# Reshaping a minibinder against a PIN domain protein

The surface this binder covers on its target, a PIN domain-containing protein from Gammaproteobacteria, combines an exposed strand edge with neighbouring helices. The 74-residue minibinder pairs its first strand with that edge and rests its helix alongside.

Target sequence: MKIEEAFDGVELVFLDTAPVIYYVEKNPHYFAVAKSVFDLIENEARLAVASPVTLAECLVAPIRNDFTQRQQEFVDFLTEGNNVSLEIIDEDTGIEAAKFRAQYNLTLSDALQVAVALQANCDALLTNDVVFKRSRGAAPGFNNTPLWGCYTGLKLEKIKNLFQKMIK

Starting binder: QDLLLEENEVPFLVIIFSDGTAVAAYDNEDDPNRFKIIVEDDDGEEVHRVEADDIEEAFELMLEVLVEFRRRNR

Co-folded model of the target and the binder:
């Protein structure tokens, strides 16, 4: 009931990697929250889309560790899950991602995710911020001052502004 | 204010709505109120903050805030 009201006007949700991992792997800390959102999708007539980037990122650890059943669980969820579909990345998506990366200094994967979400006309983006915070401060050989907080904040604000401009 | 400048904390969940509302949820295992959830408006200003020591309570409180905030901003 409250989640249905909180997501009022949200009919299509973009799924980034972390929430999918929390849900499929039954994360001991965050599964209950992820389940609440995914139950809204599966049972309450909301739709979700992800991208091949979402799938690829979900599969890295299971492939590295030879967890074949887990690999299949991610594929099944993202390609055959109730009300879940996998969008394609075509030439137009690639062009828009390049523009977003050039203008907003996003990683290519983040730029592709935003481009897919906007092309699908998603009403919300579901993600976590871990990738944004770590990509800058962890780069080997960086002799720059720590830009972690400022860069991460600018990245999120840029994605938020892009989403608002392109949807409205 | 930038959601990502909160004391080097890393959110475990971010929801960005097309109306400009954003929610960031944090897990600070060292705090007596372990979970912190911050809501921002379309200008990036913090409009509400909830804290709880239980994740289901924190999420329920966040949903209540979202319902009120998004309804008022139509």
């Amino acid at each position: 009931m409250k989640i249905e009201e909180a997501f009022d006007g949200v009919e299509l949700v973009f799924l980034d990697t972390a929430p999918v991992i929390y849900y499929v792997e039954k994360n001991p800390h965050y599964f209950a929250v992820a389940k609440s959102v995914f139950d809204l999708i599966e049972n309450e007539a909301r739709l979700a889309v992800a991208s091949p980037v979402t799938l690829a990122e979900c599969l890295v650890a299971p492939i590295r560790n030879d967890f074949t059943q887990r690999q299949q669980e991610f594929v099944d969820f993202l390609t055959e899950g109730n009300n879940v579909s996998l969008e394609i990345i075509d030439e137009d998506t690639g062009i828009e991602a390049a523009k977003f990366r050039a203008q907003y200094n996003l990683t290519l994967s983040d730029a592709l995710q935003v481009a897919v979400a906007l092309q699908a006309n998603c009403d919300a983006l579901l993600t976590n911020d871990v990738v944004f915070k770590r990509s800058r401060g962890a780069a080997p050989g960086f002799n720059n001052t720590p830009l972690w907080g400022c860069y991460t904040g600018l990245k999120l604000e840029k994605i938020k502004n892009l989403f608002q401009k392109m949807i409205k | 204010q930038d959601l990502l400048l909160e004391e080097n904390e890393v959110p475990f969940l971010v929801i960005i709505f097309s109306d400009g509302t954003a929610v960031a949820a944090y897990d600070n295992e060292d705090d007596p109120n372990r979970f912190k959830i911050i809501v921002e408006d379309d200008d990036g200003e913090e409009v509400h903050r909830v804290e709880a020591d239980d994740i289901e309570e924190a999420f329920e409180l966040m949903l209540e805030v979202l319902v009120e905030f998004r309804r008022r901003n139509r």

All structures and effects described here are computed predictions, not measurements.

## 1. L4V, D19L and L63F

What L4V, D19L and L63F do, basically, is sharply reduce predicted binding. V4 gives up the contact with target K133, and L19 finds no steady partner. The bulkier F63 adds target A6 and V33, but the binder shifts and S18 loses its hydrogen bonds to target D123, possibly loosening that end of the strand.

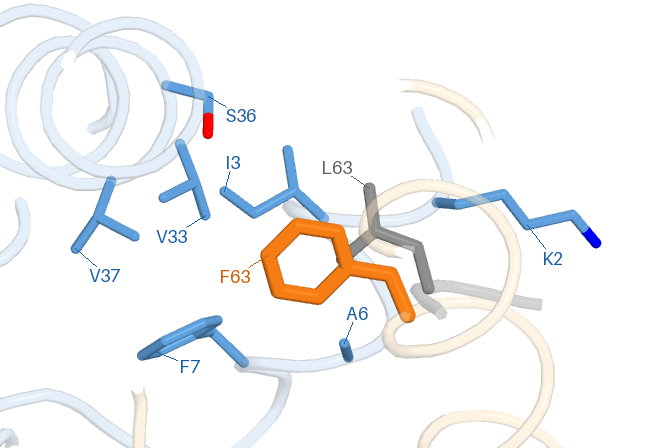
L63F near target K2, I3, A6 and V33, with the old side chain gray, the new one orange and target residues blue. Each close-up shows one of several predicted models, with close polar atoms joined by dashes; some don't hold up in repeat predictions, and the text doesn't count them.

## 2. D2M, F17P and R34A

In this model, D2M, F17P and R34A appear to leave the binder about as good at binding. Proline gives up packing against target F7, V10 and A124, gaining a backbone hydrogen bond to target Q164. A34 drops the bond to target H29, and M2 only grazes target Y151. Gains and losses may cancel.

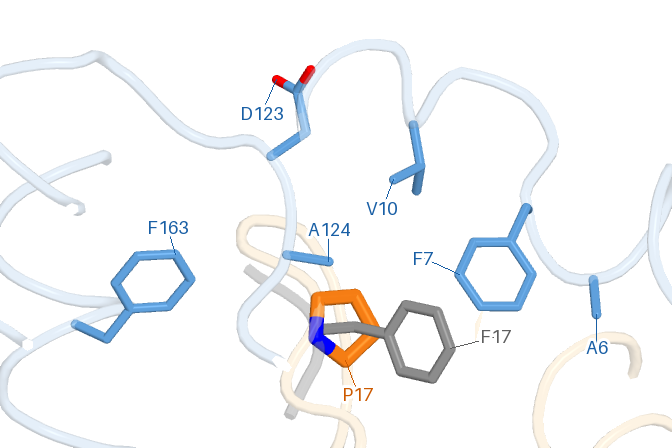
F17P near target F7, V10 and A124.

## 3. L4Y, D19A and R34S

The way I see it, L4Y, D19A and R34S are a large loss for predicted binding. Y4 leaves target K133, A19 merely brushes target Q164, and S34 releases target H29. As in mutant 1, which also changes positions 4 and 19, the binder shifts and S18 loses its bonds to target D123.

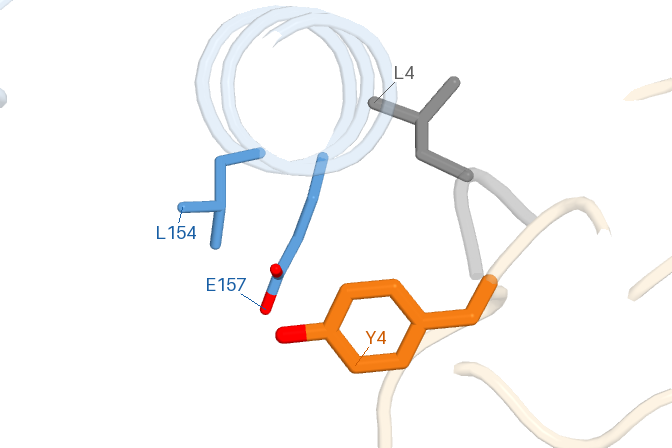
L4Y near target L154 and E157, with the old binder overlaid on the new pose.

## 4. S18E, D19A and F59L

With S18E, D19A and F59L, predicted affinity falls far below the best design so far. The mutant cannot be placed reliably, so explanations are tentative. Glutamate might repel target D123, while leucine might underfill the space F59 occupies against target I3, V33 and S36.

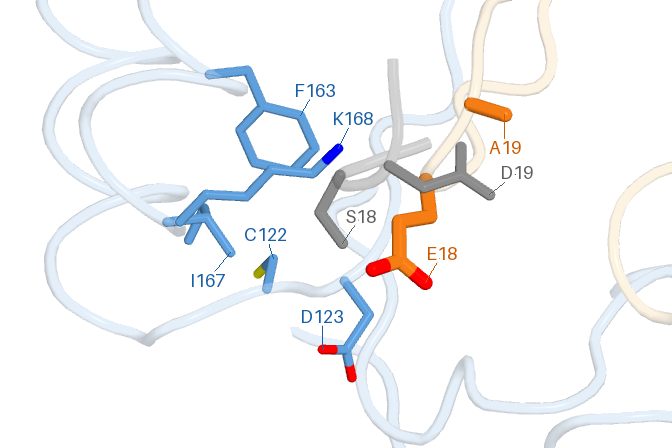
S18E and D19A near target D123, with the mutant overlaid on the earlier pose.

## 5. S18K, R34Q and D42Y

S18K, R34Q and D42Y, compared with the best design so far, produce tighter predicted binding. K18 keeps the backbone pairing with target D123, and its positive charge may suit that acidic neighbour, although no salt bridge appears. Neither Q34 nor Y42 holds a steady contact. The binder shifts, bringing L13 against target P19 and V33, while F59 leaves target I3 and S36. All three mutations carry forward.

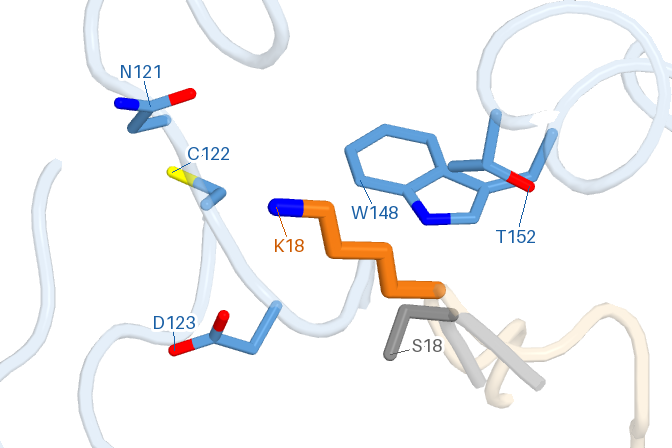
S18K near target D123, with the old binder overlaid on the new pose.

## 6. L13R and A22E

Were the binder to take on L13R and A22E, the expected result would be a large loss of binding. No dependable pose emerges. L13 nestles among target P19, V33 and L126, a hydrophobic patch that probably cannot accommodate arginine's charge. A22 has no steady target contact, but glutamate there could disturb the binder's fold.

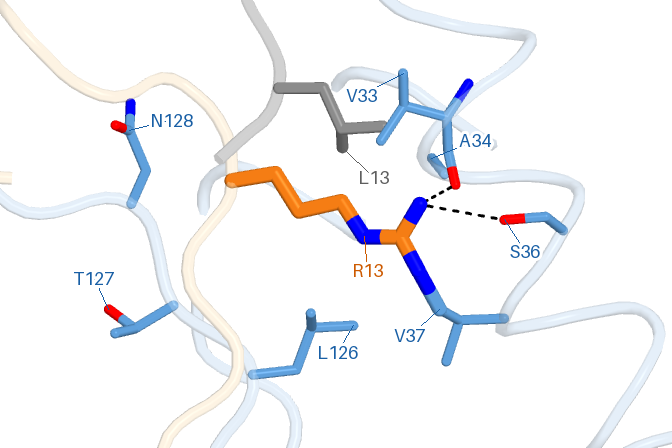
L13R near target V33 and L126.

## 7. E40R and E64M

What E40R and E64M do is reduce predicted binding. Binder E40 forms salt bridges with target K133 and R136; arginine reverses the charge and loses them. M64 still lies against target K2, making the charge reversal the likelier cause.

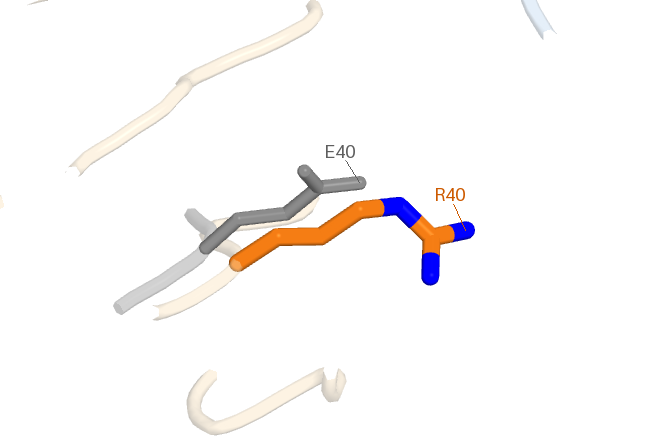
E40R, with the old binder overlaid on the new pose and no target residue near enough to draw.

## 8. F12Y, F59E and R70I

In this model, F12Y, F59E and R70I appear to leave the binder much worse at binding. It adopts a different pose. Y12 still touches target Y22 and Y30 but loses the backbone hydrogen bond, and I70 cannot bond to target A6 as arginine does. E59 trades hydrophobic packing on target V33 for a salt bridge with target K35, close to the like-charged target D39.

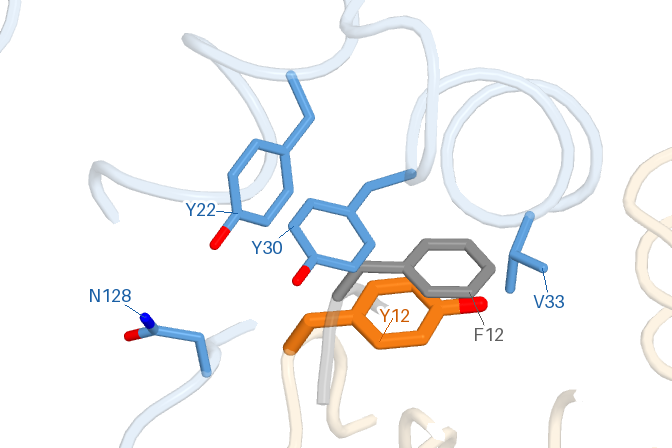
F12Y near target Y22, Y30 and V33.

## 9. Y26D, D27N and R70E

As I read it, Y26D, D27N and R70E are a major setback for predicted binding. The binder's placement becomes uncertain. Aspartate removes the ring that covers target V130, asparagine may weaken the hydrogen bond to target Y30, and glutamate cannot donate one to the backbone of target A6.

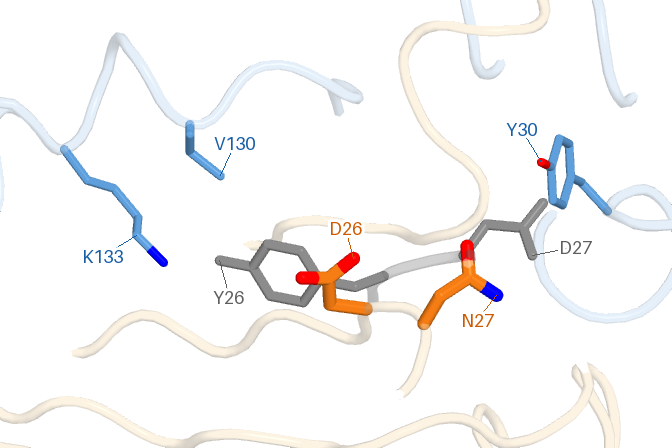
Y26D and D27N near target Y30, V130 and K133, with the mutant overlaid on the earlier pose.

## 10. P11M, E64K and R70K

With P11M, E64K and R70K, modelled affinity drops steeply. M11 touches target F132 instead of V130, and binder L13 slips off target P19 and V33. K70 preserves the bond to target A6, but K64 puts a positive charge beside target K2, which may be unfavorable.

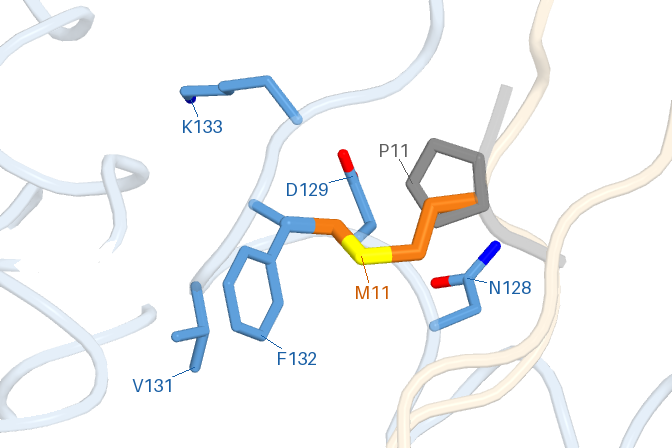
P11M near target D129 and F132, with the old binder overlaid on the new pose.

## 11. K18S and A58S

K18S and A58S, set against the best design so far, produce looser predicted binding. Serine 18 keeps the backbone pairing with target D123 and even regains a hydrogen bond, while S58 has no steady partner. The contacts do not explain the decline; lost positive charge or a more polar binder helix could contribute.

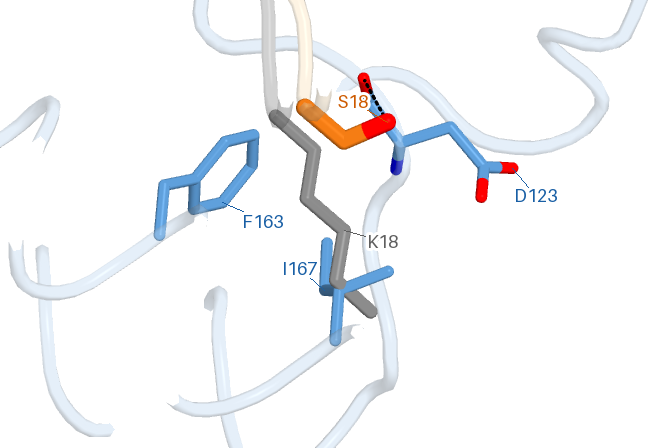
K18S near target D123 and I167, with the old binder overlaid on the new pose.

## 12. V14N, F59M and E60D

Were the binder to adopt V14N, F59M and E60D, predicted binding would suffer badly. N14 retains the backbone bond to target T127 but exchanges target N128 for W148. M59 stays on target V33, and D60 loses a faint touch on target K2. Asparagine favors strands less than valine does, which may matter here.

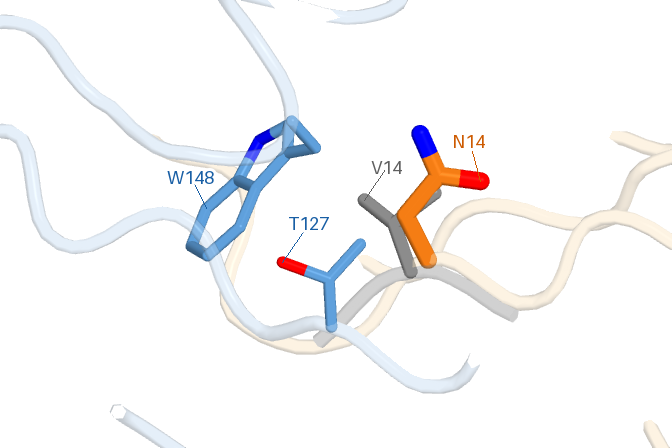
V14N near target T127 and W148, with the old binder overlaid on the new pose.

## 13. F12I, I15V and I16R

What F12I, I15V and I16R do, basically, is leave predicted binding about as it was. I12 keeps target Y22 and Y30, and V15 keeps target F7 while swapping L126 for V37. R16 moves from target F132 and K133 to L147, yet still pairs with the backbone of target L125. Preserved pairing may explain the tolerance.

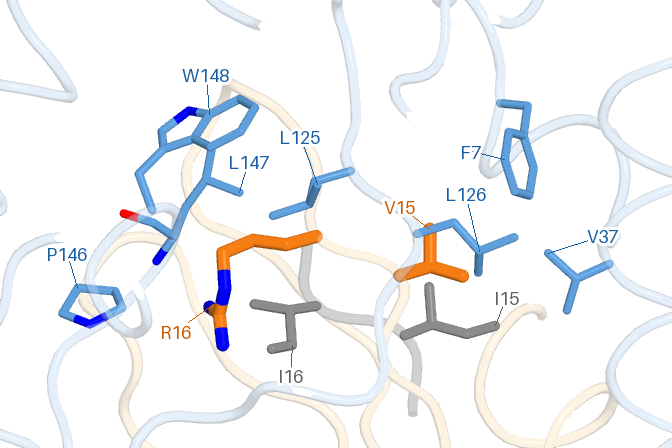
I16R and I15V near target F7, V37, L125 and L147.

## 14. P32D and I55P

In this model, P32D and I55P appear to leave the binder better at binding. Their contacts hardly change: D32 skims target H29, and P55 rests on target V33. The binder shifts, with F12 gaining target V33 and F17 leaving target A124. Proline often suits the start of a helix and might steady this one, though neither mutation is tested alone. Both carry forward.

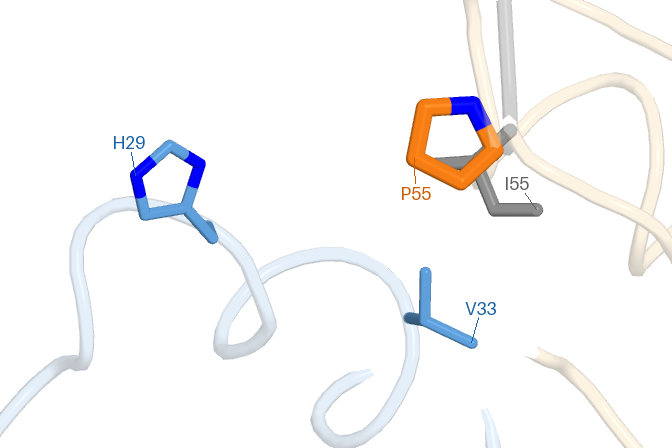
I55P near target H29 and V33.

## 15. E40R and Y42A

To my eye, E40R and Y42A are a heavy loss for predicted binding. Reversing the charge at position 40 again removes the salt bridge to target K133, while A42 only grazes target K160. Binder F12 and L13 also leave target V33. The repeated decline suggests that E40's negative charge matters.

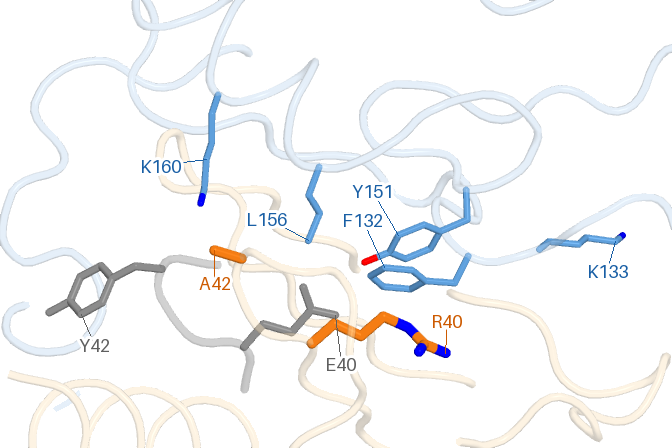
E40R and Y42A near target K133 and K160.

## 16. V10Y and P11L

With V10Y and P11L, predicted affinity roughly matches the best design so far. Binder position 10 still lacks a steady partner, and L11 moves from target V130 to D129. Binder L13 leaves target P19 and V33, but F17 regains target A124 and F59 regains target I3, perhaps compensating.

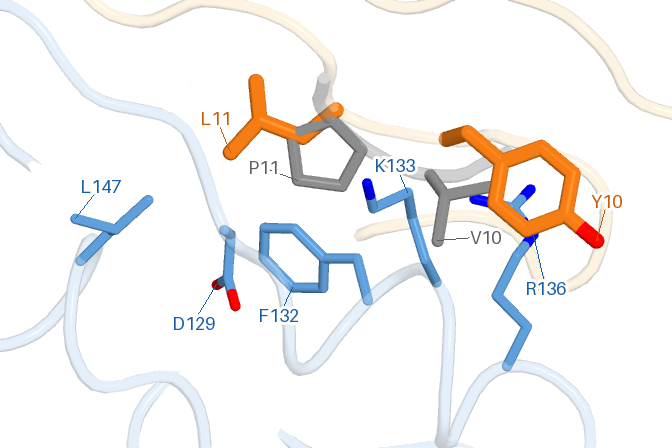
P11L and V10Y near target D129 and F132, with the old binder overlaid on the new pose.

## 17. F12W, V14I and F59L

F12W, V14I and F59L, compared with the best design so far, produce much looser predicted binding. W12 loses target Y22, I14 loses target N128, and L59 stays on target V33. All remain hydrophobic, so shape may be the problem: the larger strand residues could push the binder aside.

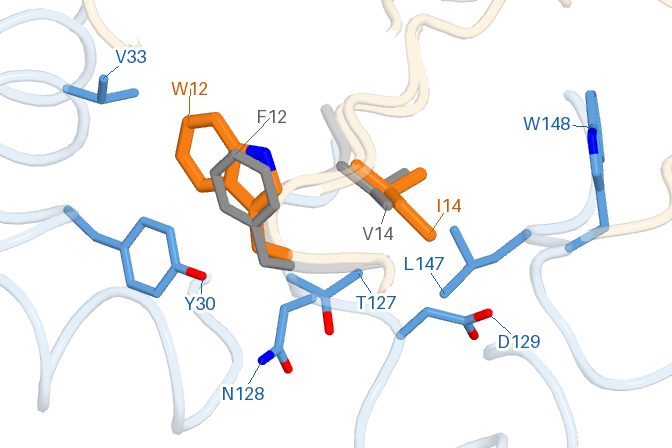
V14I and F12W near target Y30, V33, T127 and N128.

## What this target wants

The best design overall is mutant 14, which carries S18K, P32D, R34Q, D42Y and I55P and has a confidently predicted interface.

Final binder: QDLLLEENEVPFLVIIFKDGTAVAAYDNEDDDNQFKIIVEDYDGEEVHRVEADDPEEAFELMLEVLVEFRRRNR

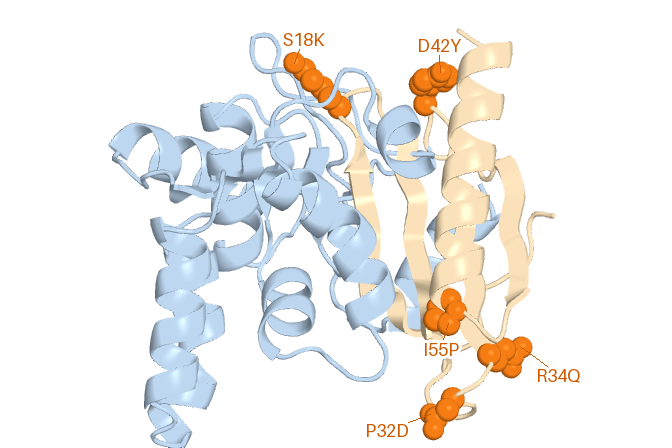
The final complex, with the target pale blue, the binder pale orange and side chains that differ from the start shown as orange spheres.

The predictions favor a binder strand whose V14, I16 and K18 pair with the backbones of target T127, L125 and D123. They favor hydrophobic side chains along it: F12 against target Y22 and Y30, L13 against target P19, V33 and L126, and I15 against target F7. Binder positions 12 and 15 tolerate smaller replacements, and position 16 even accepts arginine.

Around the strand, they favor binder E40 facing target K133, Y26 covering target V130, and D27 bonding to target Y30. On the binder's helix, they favor P55 and F59 over target V33, L63 against target I3 and A6, acidic E64 beside target K2, and R70 bonding to target A6.

The predictions disfavor arginine at binder positions 13 and 40, glutamate at 18, and replacing V14 or F59. Since every mutant combines mutations, these preferences remain inferences.